# Mutating a nanobody against a DUF2969 family protein

The nanobody covers a mixed surface on its target, a DUF2969 family protein from Ligilactobacillus. An exposed strand edge offers backbone hydrogen bonds, a neighbouring helix offers nonpolar packing, and glutamates and an arginine add charge. All structures and outcomes here are computed predictions, and none comes from an assay.

Target sequence: MSKKDKNIQITEREKMVDGKLISELVTARGDVIGTVLENEARFKAVLPEGEDFVLPTREEAYGCILREYHLHHG

Starting nanobody: QVQLVESGGGLVQPGGSLRLSCAASGFTSDTLTMAWFRQAPGKEREGVSWLRGSFGITTYVDSVKDRFTISRHNANNTVYLQMNMLKPEDTAIYYCAAGDPDSHLRRPSDVEYWGQGTQVTVSS

The predicted pose of the binder on its target:
Amino acid sequence: MSKKDKNIQITEREKMVDGKLISELVTARGDVIGTVLENEARFKAVLPEGEDFVLPTREEAYGCILREYHLHHG
Amino acid sequence: QVQLVESGGGLVQPGGSLRLSCAASGFTSDTLTMAWFRQAPGKEREGVSWLRGSFGITTYVDSVKDRFTISRHNANNTVYLQMNMLKPEDTAIYYCAAGDPDSHLRRPSDVEYWGQGTQVTVSS
């Protein structure tokens, strides 16, 4: 198992944009690696490059963002 | 069968530190969101910090940001709240909480399981 997994700490930062609550996933260095928007019991994962995915659970949206982050940094 | 048992509370001077522990049993590690709530005298119970789901994503309310750190020790299914730079306004009963990983878990009514609480008193 890579040592990289032991050093990654992701914090969620909630903010209001146009009256909607969004969650930014942020590294310890302050880099936003993706956002999650909750809409009508679904979760939209938005990547920094602009691609997005609509998923049925919050865990899946987090997973989508984290997987893409690891691909670009591995 | 689910139990959450808090420990580590106490009396501390302003600027001091405490580490709270929440030993969880009766469920699989990281299948829920774990959280710390607190209730100050005369106030409603409020969320403080969350450790969300299997990815361990952390969230904090602004009043404790950069002073409190939530973490999980995977080997013993225990969640910690490291509290630094404590202020008198942090005085409260602190509760370990657990709930659905897809929930915001922001309101006490969202919480599925509660611990019994541990008192933290910050007194000058």

Numbering runs sequentially along each chain, without an antibody scheme. Target residues are labelled as such, and all others are the nanobody's, mostly in its binding loops, CDR1 to CDR3. Each trial mutates the baseline, the best design so far.

## Trial 1: Phe55Val, His104Gln, Arg106Asn

Phe55 in CDR2 lies against target Glu59, Tyr62, Gly63 and Leu66 on the helix. In CDR3, His104 hydrogen-bonds to target Glu38 and Arg58, and Arg106 grazes target Glu14.

The variant ranks far lower than the start, with no reliable bound structure. Valine may be too short to cover the helix, though the CDR3 mutations could also be responsible.

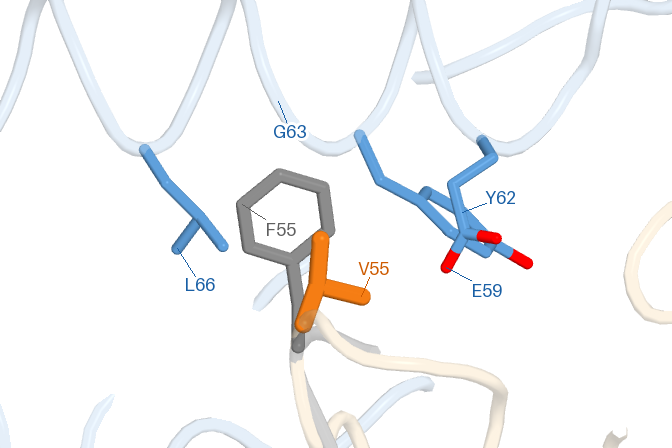
Phe55Val, with the old side chain gray, the new one orange, and target Glu59, Tyr62, Gly63 and Leu66 blue. Each close-up shows one of several predicted models, with close polar atoms joined by dashes; the text follows the consensus of the predictions, so the two can differ.

## Trial 2: Arg52Lys, Phe55Leu, Ile57Val

These CDR2 mutations keep each residue's broad chemistry. Arg52 forms a salt bridge with target Glu12 and leans on target Tyr62, Phe55 covers the helix, and Ile57 nestles among target Ile10, Glu12, Leu25 and Tyr62.

This design ranks far lower and cannot be placed with confidence. Even conservative substitutions change shape, which may matter where strand and helix meet.

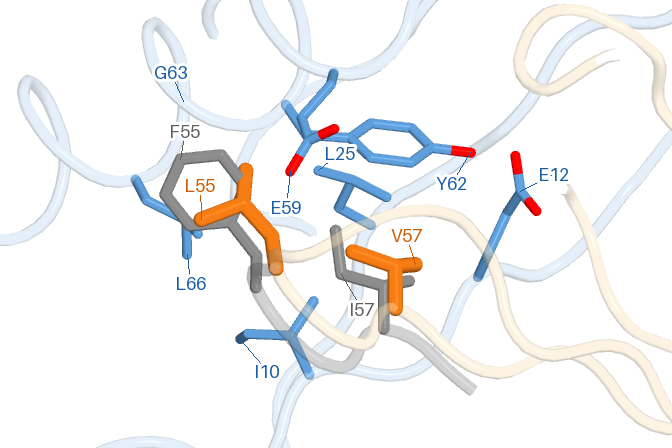
Ile57Val and Phe55Leu near target Ile10, Leu25, Tyr62 and Leu66.

## Trial 3: Ser54Asn, His104Lys, Arg106Lys

Asparagine replaces CDR2's Ser54, which hydrogen-bonds to target Glu59. Lysines replace His104, beside target Glu38 and Arg58, and Arg106, near target Glu14.

The result ranks lower. Both lysines form salt bridges with target Glu14, and Lys104 also pairs with target Glu12. However, Lys104 approaches the positive target Arg58 and Asn54 loses serine's hydrogen bonds, costs that may outweigh the gains.

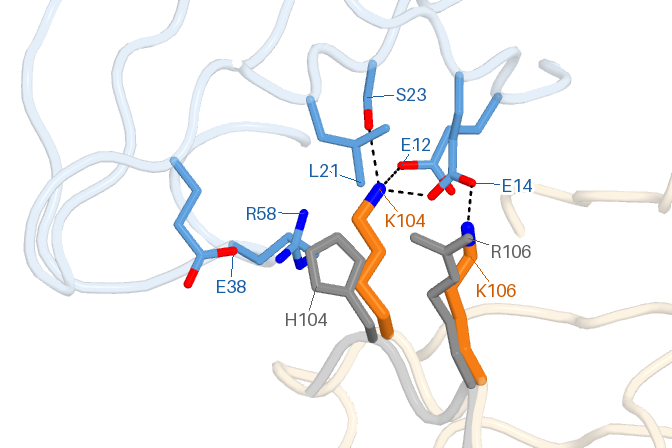
His104Lys and Arg106Lys near target Glu12, Glu14, Glu38 and Arg58.

## Trial 4: Ser54Asn, Phe55Gln

Amide side chains replace Ser54, bonded to target Glu59, and Phe55, spread across the helix.

The pair ranks far lower, and no dependable complex emerges. Polar glutamine plausibly suits this largely nonpolar patch poorly, but its effect cannot be separated from asparagine's.

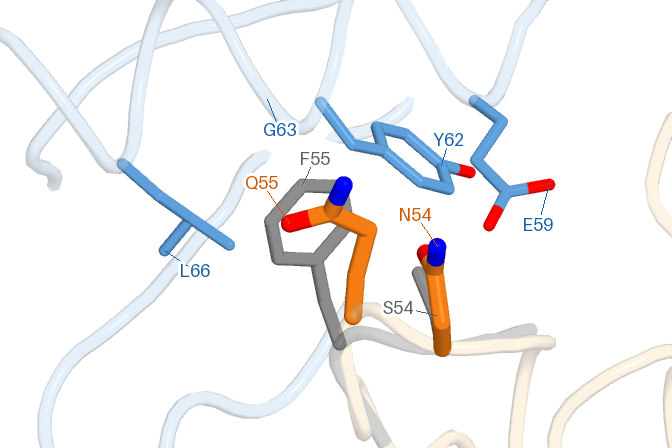
Phe55Gln and Ser54Asn beside target Glu59, Tyr62, Gly63 and Leu66.

## Trial 5: Phe55Leu, Thr59Tyr, Ser103Glu

Phe55 on the helix changes together with CDR2's Thr59, which hydrogen-bonds to target Glu12, and CDR3's Ser103, which brushes target Arg58.

This combination ranks higher and becomes the baseline. Leu55 keeps the helix contacts, so they need no aromatic ring. Tyr59 rests against target Glu12, which gains a hydrogen bond from Trp50, while Glu103 has no lasting partner. Better packing along the strand may help, but no mutation earns the credit alone.

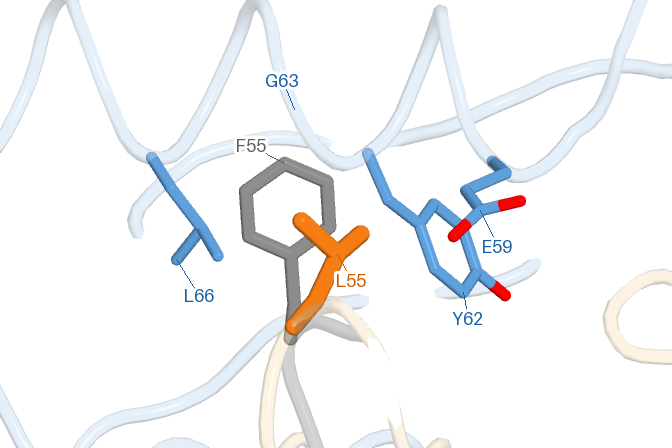
Phe55Leu against target Glu59, Tyr62, Gly63 and Leu66.

## Trial 6: Ser54Thr, Asp102Asn

Ser54, hydrogen-bonded to target Glu59, gains a methyl group. Asp102 in CDR3 loses its charge; it bonds to the backbone of target Arg58 and Glu59, close to the latter's negative side chain.

The design ranks higher, and both mutations carry forward. Asn102 keeps the bonds to the backbone, while Thr54 only skims target Glu59. Relief of charge repulsion is a reasonable explanation, although threonine may contribute.

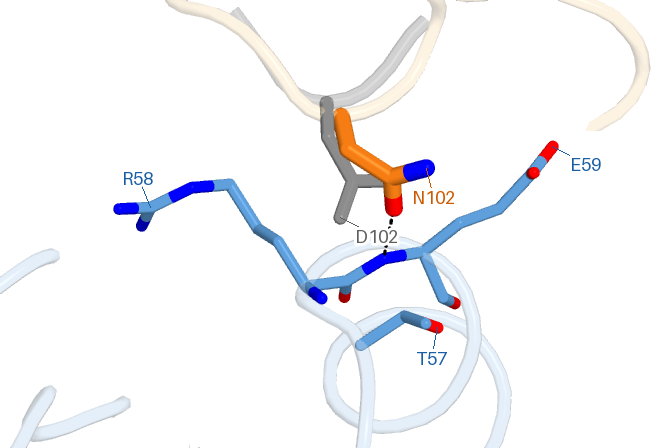
Asp102Asn beside target Thr57, Arg58 and Glu59.

## Trial 7: Thr54Ser, Tyr59Thr, Pro101Ser

Serines replace Thr54 and CDR3's Pro101, both in faint contact with target Glu59. Tyr59, lying on target Glu12, reverts to threonine.

Against the baseline, this ranks far lower. Thr59 hydrogen-bonds to target Glu12, but Trp50 leaves that residue and Ile57 loses target Ile10. The fit along the strand may loosen, and removing proline may make CDR3 more flexible.

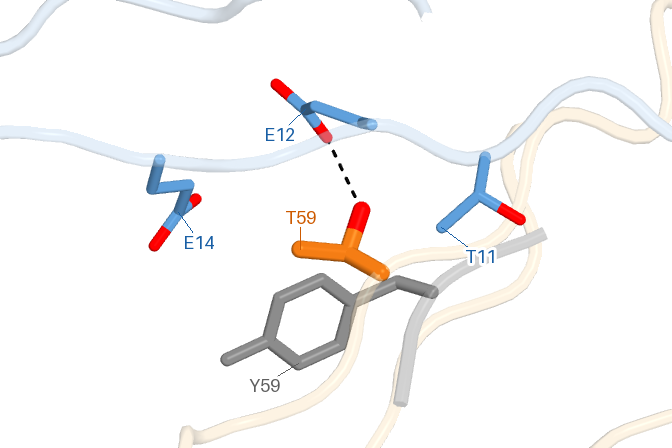
Tyr59Thr beside target Thr11, Glu12 and Glu14.

## Trial 8: Leu55Gly, Tyr59Thr, Asn102Asp

Before mutation, Leu55 covers the helix, Tyr59 meets target Glu12, and Asn102 bonds to the backbone of target Arg58 and Glu59.

The variant ranks far lower and has no trustworthy placement. Glycine removes the side chain covering the helix and aspartate restores a negative charge near target Glu59, either of which could hurt.

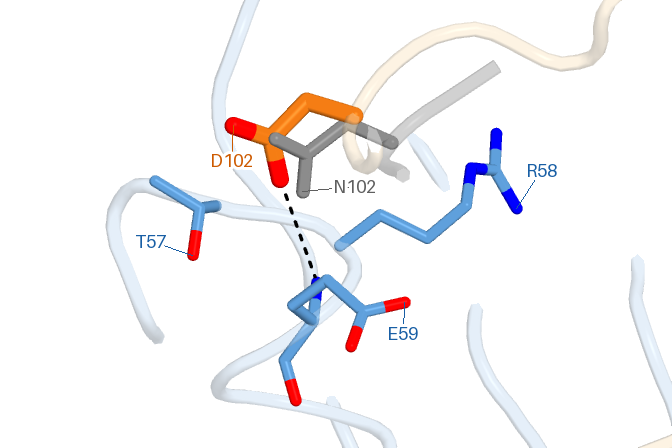
Asn102Asp near target Thr57, Arg58 and Glu59.

## Trial 9: Tyr59Thr, Asp100Glu

Tyr59 gives up its ring on target Glu12, and CDR3's Asp100, with no stable target contact, grows by one carbon.

Together they rank far lower. Thr59 hydrogen-bonds to target Glu12, which loses Trp50 and its packing against Arg52. Glu100 finds no partner. The contacts do not readily explain so large a drop.

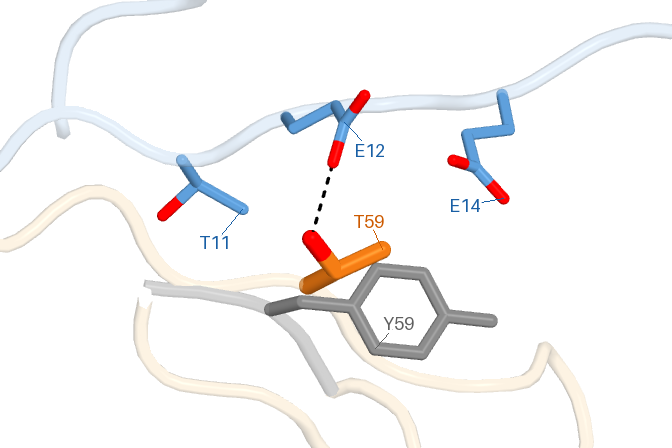
Tyr59Thr with target Thr11, Glu12 and Glu14.

## Trial 10: Thr33Val, Tyr59Thr, Pro101Ser

Thr33 in CDR1 makes no sustained contact, Tyr59 sits on target Glu12, and Pro101 just reaches target Glu59.

The mutant ranks about level, so the baseline stays. Thr59 again bonds to target Glu12 as Trp50 withdraws, while target Glu59 gains packing from Ser101 and a salt bridge from Arg52. Gains may offset losses. Since trial 7 shares Tyr59Thr and Pro101Ser, the gap between these trials points to positions 33 or 54.

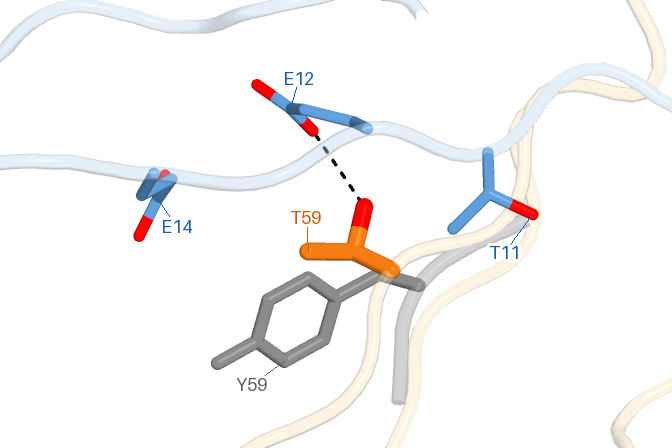
Tyr59Thr facing target Thr11, Glu12 and Glu14.

## Trial 11: Arg52Tyr, Thr58Ser, Tyr59Lys

Arg52 forms a salt bridge with target Glu12, which Tyr59 also touches. CDR2's Thr58 pairs its backbone with target Ile10 and Glu12 and hydrogen-bonds to target Gln9 and Thr11.

This set ranks far lower. Tyr52 offers a neutral hydrogen bond in place of the salt bridge, Ser58 loses target Gln9, and Trp50 disengages. A new salt bridge from Lys59 to target Glu14 apparently cannot compensate.

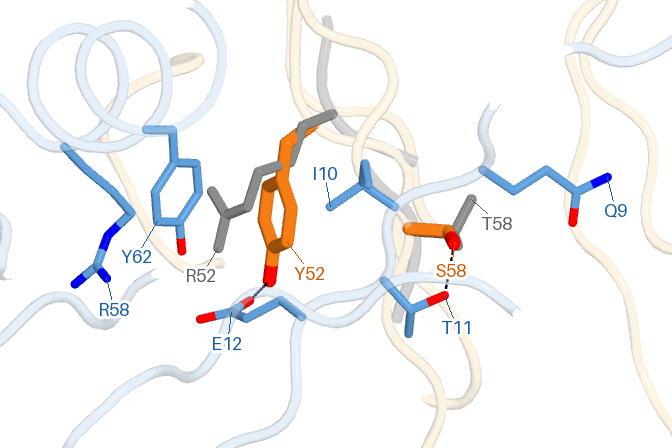
Thr58Ser and Arg52Tyr near target Gln9, Thr11, Glu12 and Tyr62.

## Trial 12: Leu55Tyr, Thr58Ile, His104Thr

The mutations replace Leu55 on the helix, Thr58 with its bonds to target Gln9 and Thr11, and His104, which rests on target Arg58.

The design ranks lower. Tyr55 hydrogen-bonds to target Arg67 but leaves target Glu59 and Tyr62. Ile58 retains backbone pairing without the hydroxyl's bonds, and Thr104 makes only glancing contact. Each loss may contribute.

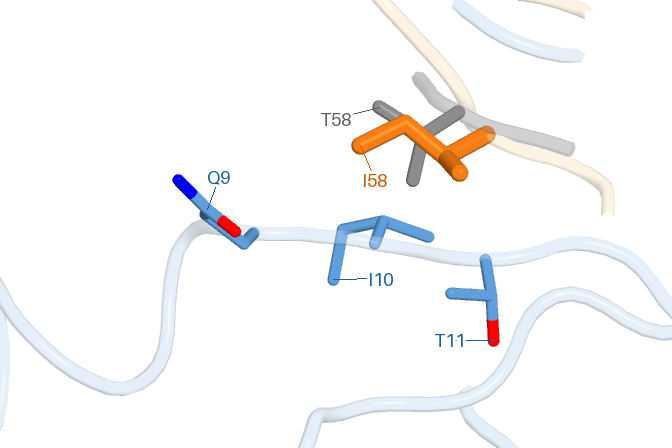
Thr58Ile alongside target Gln9, Ile10 and Thr11.

## Trial 13: Leu55Phe, Tyr59Ile, Arg106Leu

Leu55 on the helix reverts to phenylalanine. Aliphatic residues replace Tyr59, on target Glu12, and Arg106, now salt-bridged to target Glu14.

The result ranks far lower, without a credible bound arrangement. Phenylalanine fits in the starting design, so suspicion falls more on the greasy side chains introduced beside the target's glutamates.

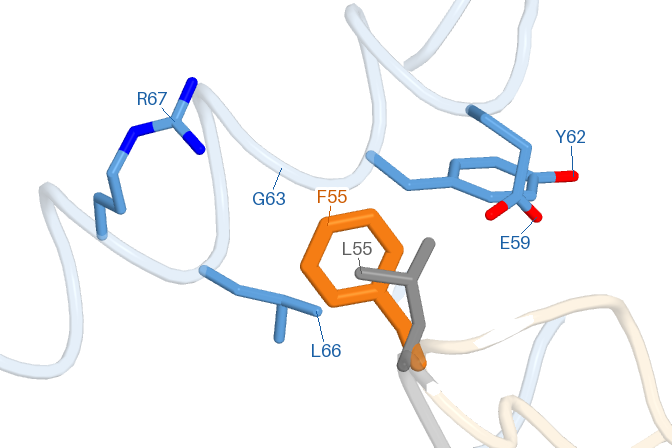
Leu55Phe near target Glu59, Tyr62, Leu66 and Arg67.

## Trial 14: Thr54Ser, Glu103Ser

The original serines return in place of Thr54, which grazes target Glu59, and Glu103, which has no regular partner.

The reversion ranks lower. Ser54 and Ser103 only brush target Glu59 and Arg58 respectively, and Arg52 loses its packing on target Glu12. These small shifts leave the cause unclear.

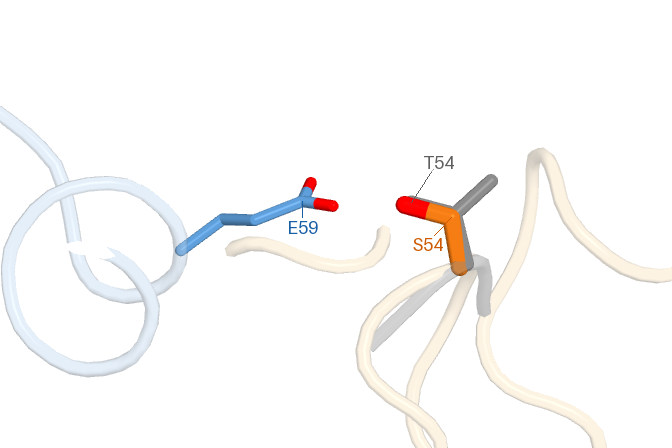
Thr54Ser beside target Glu59.

## Trial 15: Thr31Asp, Thr33Val, Tyr59Thr

Thr31 and Thr33 in CDR1 have no persistent target contacts, while Tyr59 lies against target Glu12.

This variant ranks higher and becomes the baseline. Thr59 hydrogen-bonds to target Glu12 as Trp50 lets go, and new salt bridges join Arg52 to target Glu59 and Arg106 to target Glu12. Asp31 and Val33 do not engage the target, so any benefit from them is probably indirect. The varied outcomes with Tyr59Thr show how much the accompanying mutations matter.

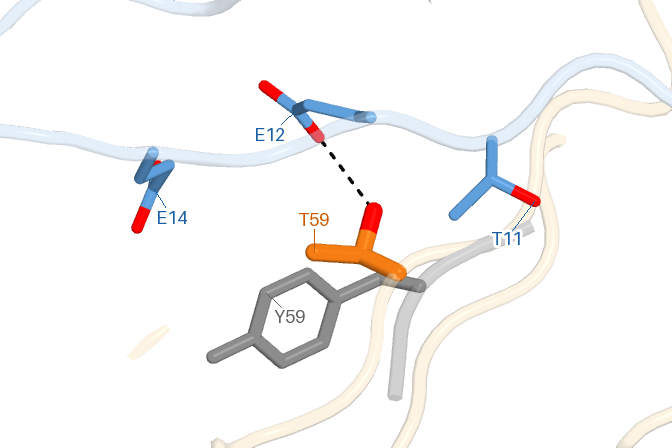
Tyr59Thr next to target Thr11, Glu12 and Glu14.

## Trial 16: Leu55Ile, Thr58Asp, Pro101Val

In this baseline, Leu55 covers the helix, Thr58 bonds to the strand edge, and Pro101 presses on target Glu59.

Changing them gives a design that ranks lower. Ile55 loses target Gly63, whereas Asp58 and Val101 preserve their predecessors' contacts. Altered branching at 55 or loop flexibility at 101 may matter, but the contacts explain little.

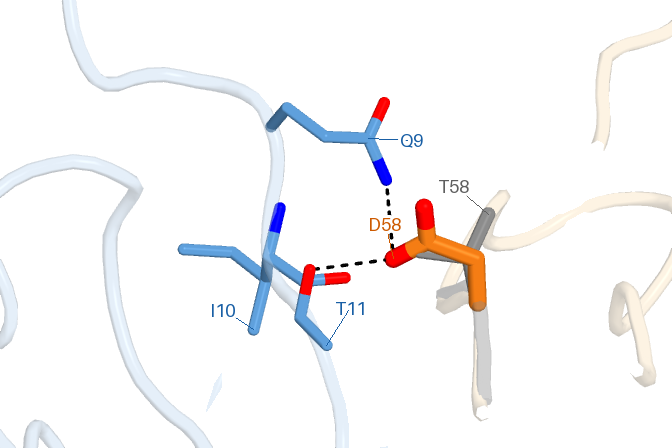
Thr58Asp beside target Gln9, Ile10 and Thr11.

## Trial 17: Arg52Leu, Pro101Ile, Asn102Ser

Arg52 pairs with target Glu59 and leans on target Tyr62. Pro101 and Asn102 rest against target Glu59 and Thr57 respectively.

The mutant ranks far lower, and its position on the target is uncertain. Leucine cannot form arginine's salt bridge, a likely cost that the CDR3 mutations may compound.

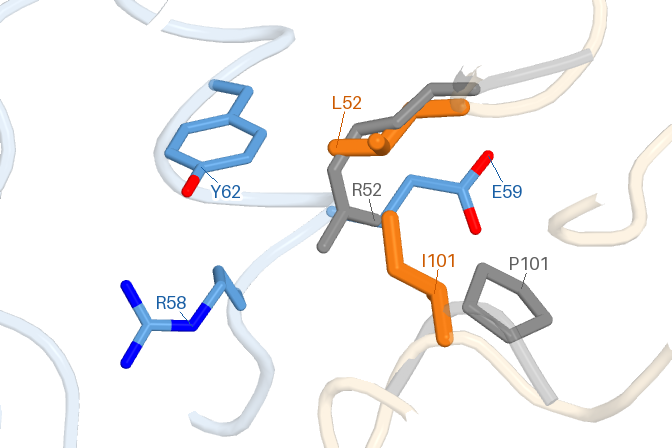
Arg52Leu and Pro101Ile near target Arg58, Glu59 and Tyr62.

## Trial 18: Thr54Tyr, Ile57Thr, Glu103Asp

Ile57 sits among target Ile10, Glu12, Leu25, Tyr62 and Leu66. Thr54 and Glu103 lightly touch target Glu59 and Arg58 respectively.

This combination ranks far lower and yields no reliable complex. Burying a hydroxyl in the largely nonpolar site at 57 is probably costly, and bulky Tyr54 may disturb the loop.

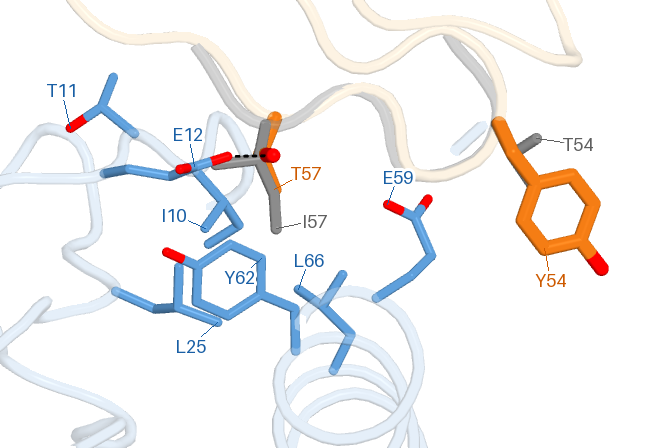
Ile57Thr and Thr54Tyr near target Ile10, Leu25, Glu59, Tyr62 and Leu66.

## Trial 19: Thr58Ala, Pro101Gly, Asn102Ser

Smaller residues replace Thr58, bonded to target Gln9 and Thr11, Pro101, on target Glu59, and Asn102, on target Thr57.

The design ranks far lower. Ala58 keeps the backbone pairing but loses the side-chain bonds, Ile57 loses target Ile10, and Gly101 and Ser102 scarcely reach the target. Backbone pairing alone seems unable to make up for these losses.

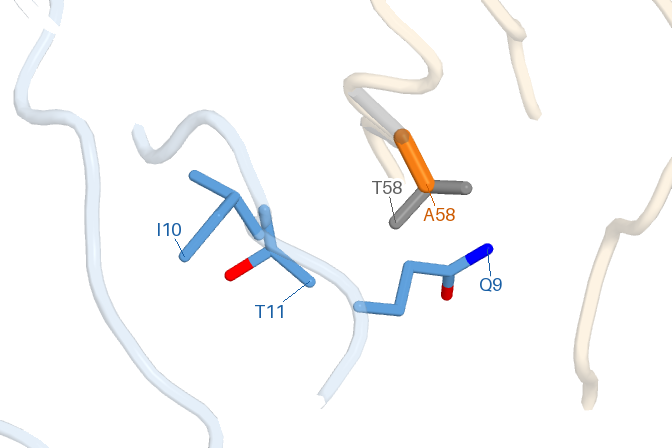
Thr58Ala alongside target Gln9, Ile10 and Thr11.

## The resulting design

The best design comes from trial 15. It ranks far higher than the start, and its interface is predicted with confidence. It carries Thr31Asp, Thr33Val, Ser54Thr, Phe55Leu, Asp102Asn and Ser103Glu, with position 59 back at threonine.

Final sequence: QVQLVESGGGLVQPGGSLRLSCAASGFTSDDLVMAWFRQAPGKEREGVSWLRGTLGITTYVDSVKDRFTISRHNANNTVYLQMNMLKPEDTAIYYCAAGDPNEHLRRPSDVEYWGQGTQVTVSS

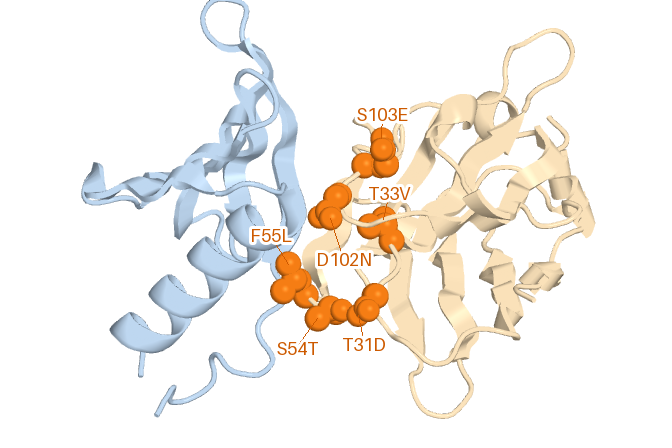
The whole final complex, with the target pale blue, the nanobody pale orange, and side chains that differ from the start as orange spheres.

## What this target wants from a binder

The predictions favor a CDR2 that spans strand and helix. Thr58 pairs with the backbone of target Ile10 and Glu12 and adds hydrogen bonds to target Gln9 and Thr11. Nonpolar Ile57 fills the space between strand and helix, and Leu55 covers the patch around target Tyr62, Gly63 and Leu66. Position 59 can meet target Glu12 with threonine or tyrosine, depending on the rest of the design.

Around this core, they favor Arg52 and Arg106 facing the target's glutamates, with Pro101, neutral Asn102 and His104 near the start of the helix. Asp31, Val33, Thr54 and Glu103 accompany improvements despite little direct contact.

Because every trial combines mutations, preferences at single positions remain inferences. With that caution, the predictions argue against small or polar residues at 55, shrinking Ile57, replacing Thr58 or Arg52, putting a nonpolar residue at 106, and placing like charges beside target Arg58 or Glu59.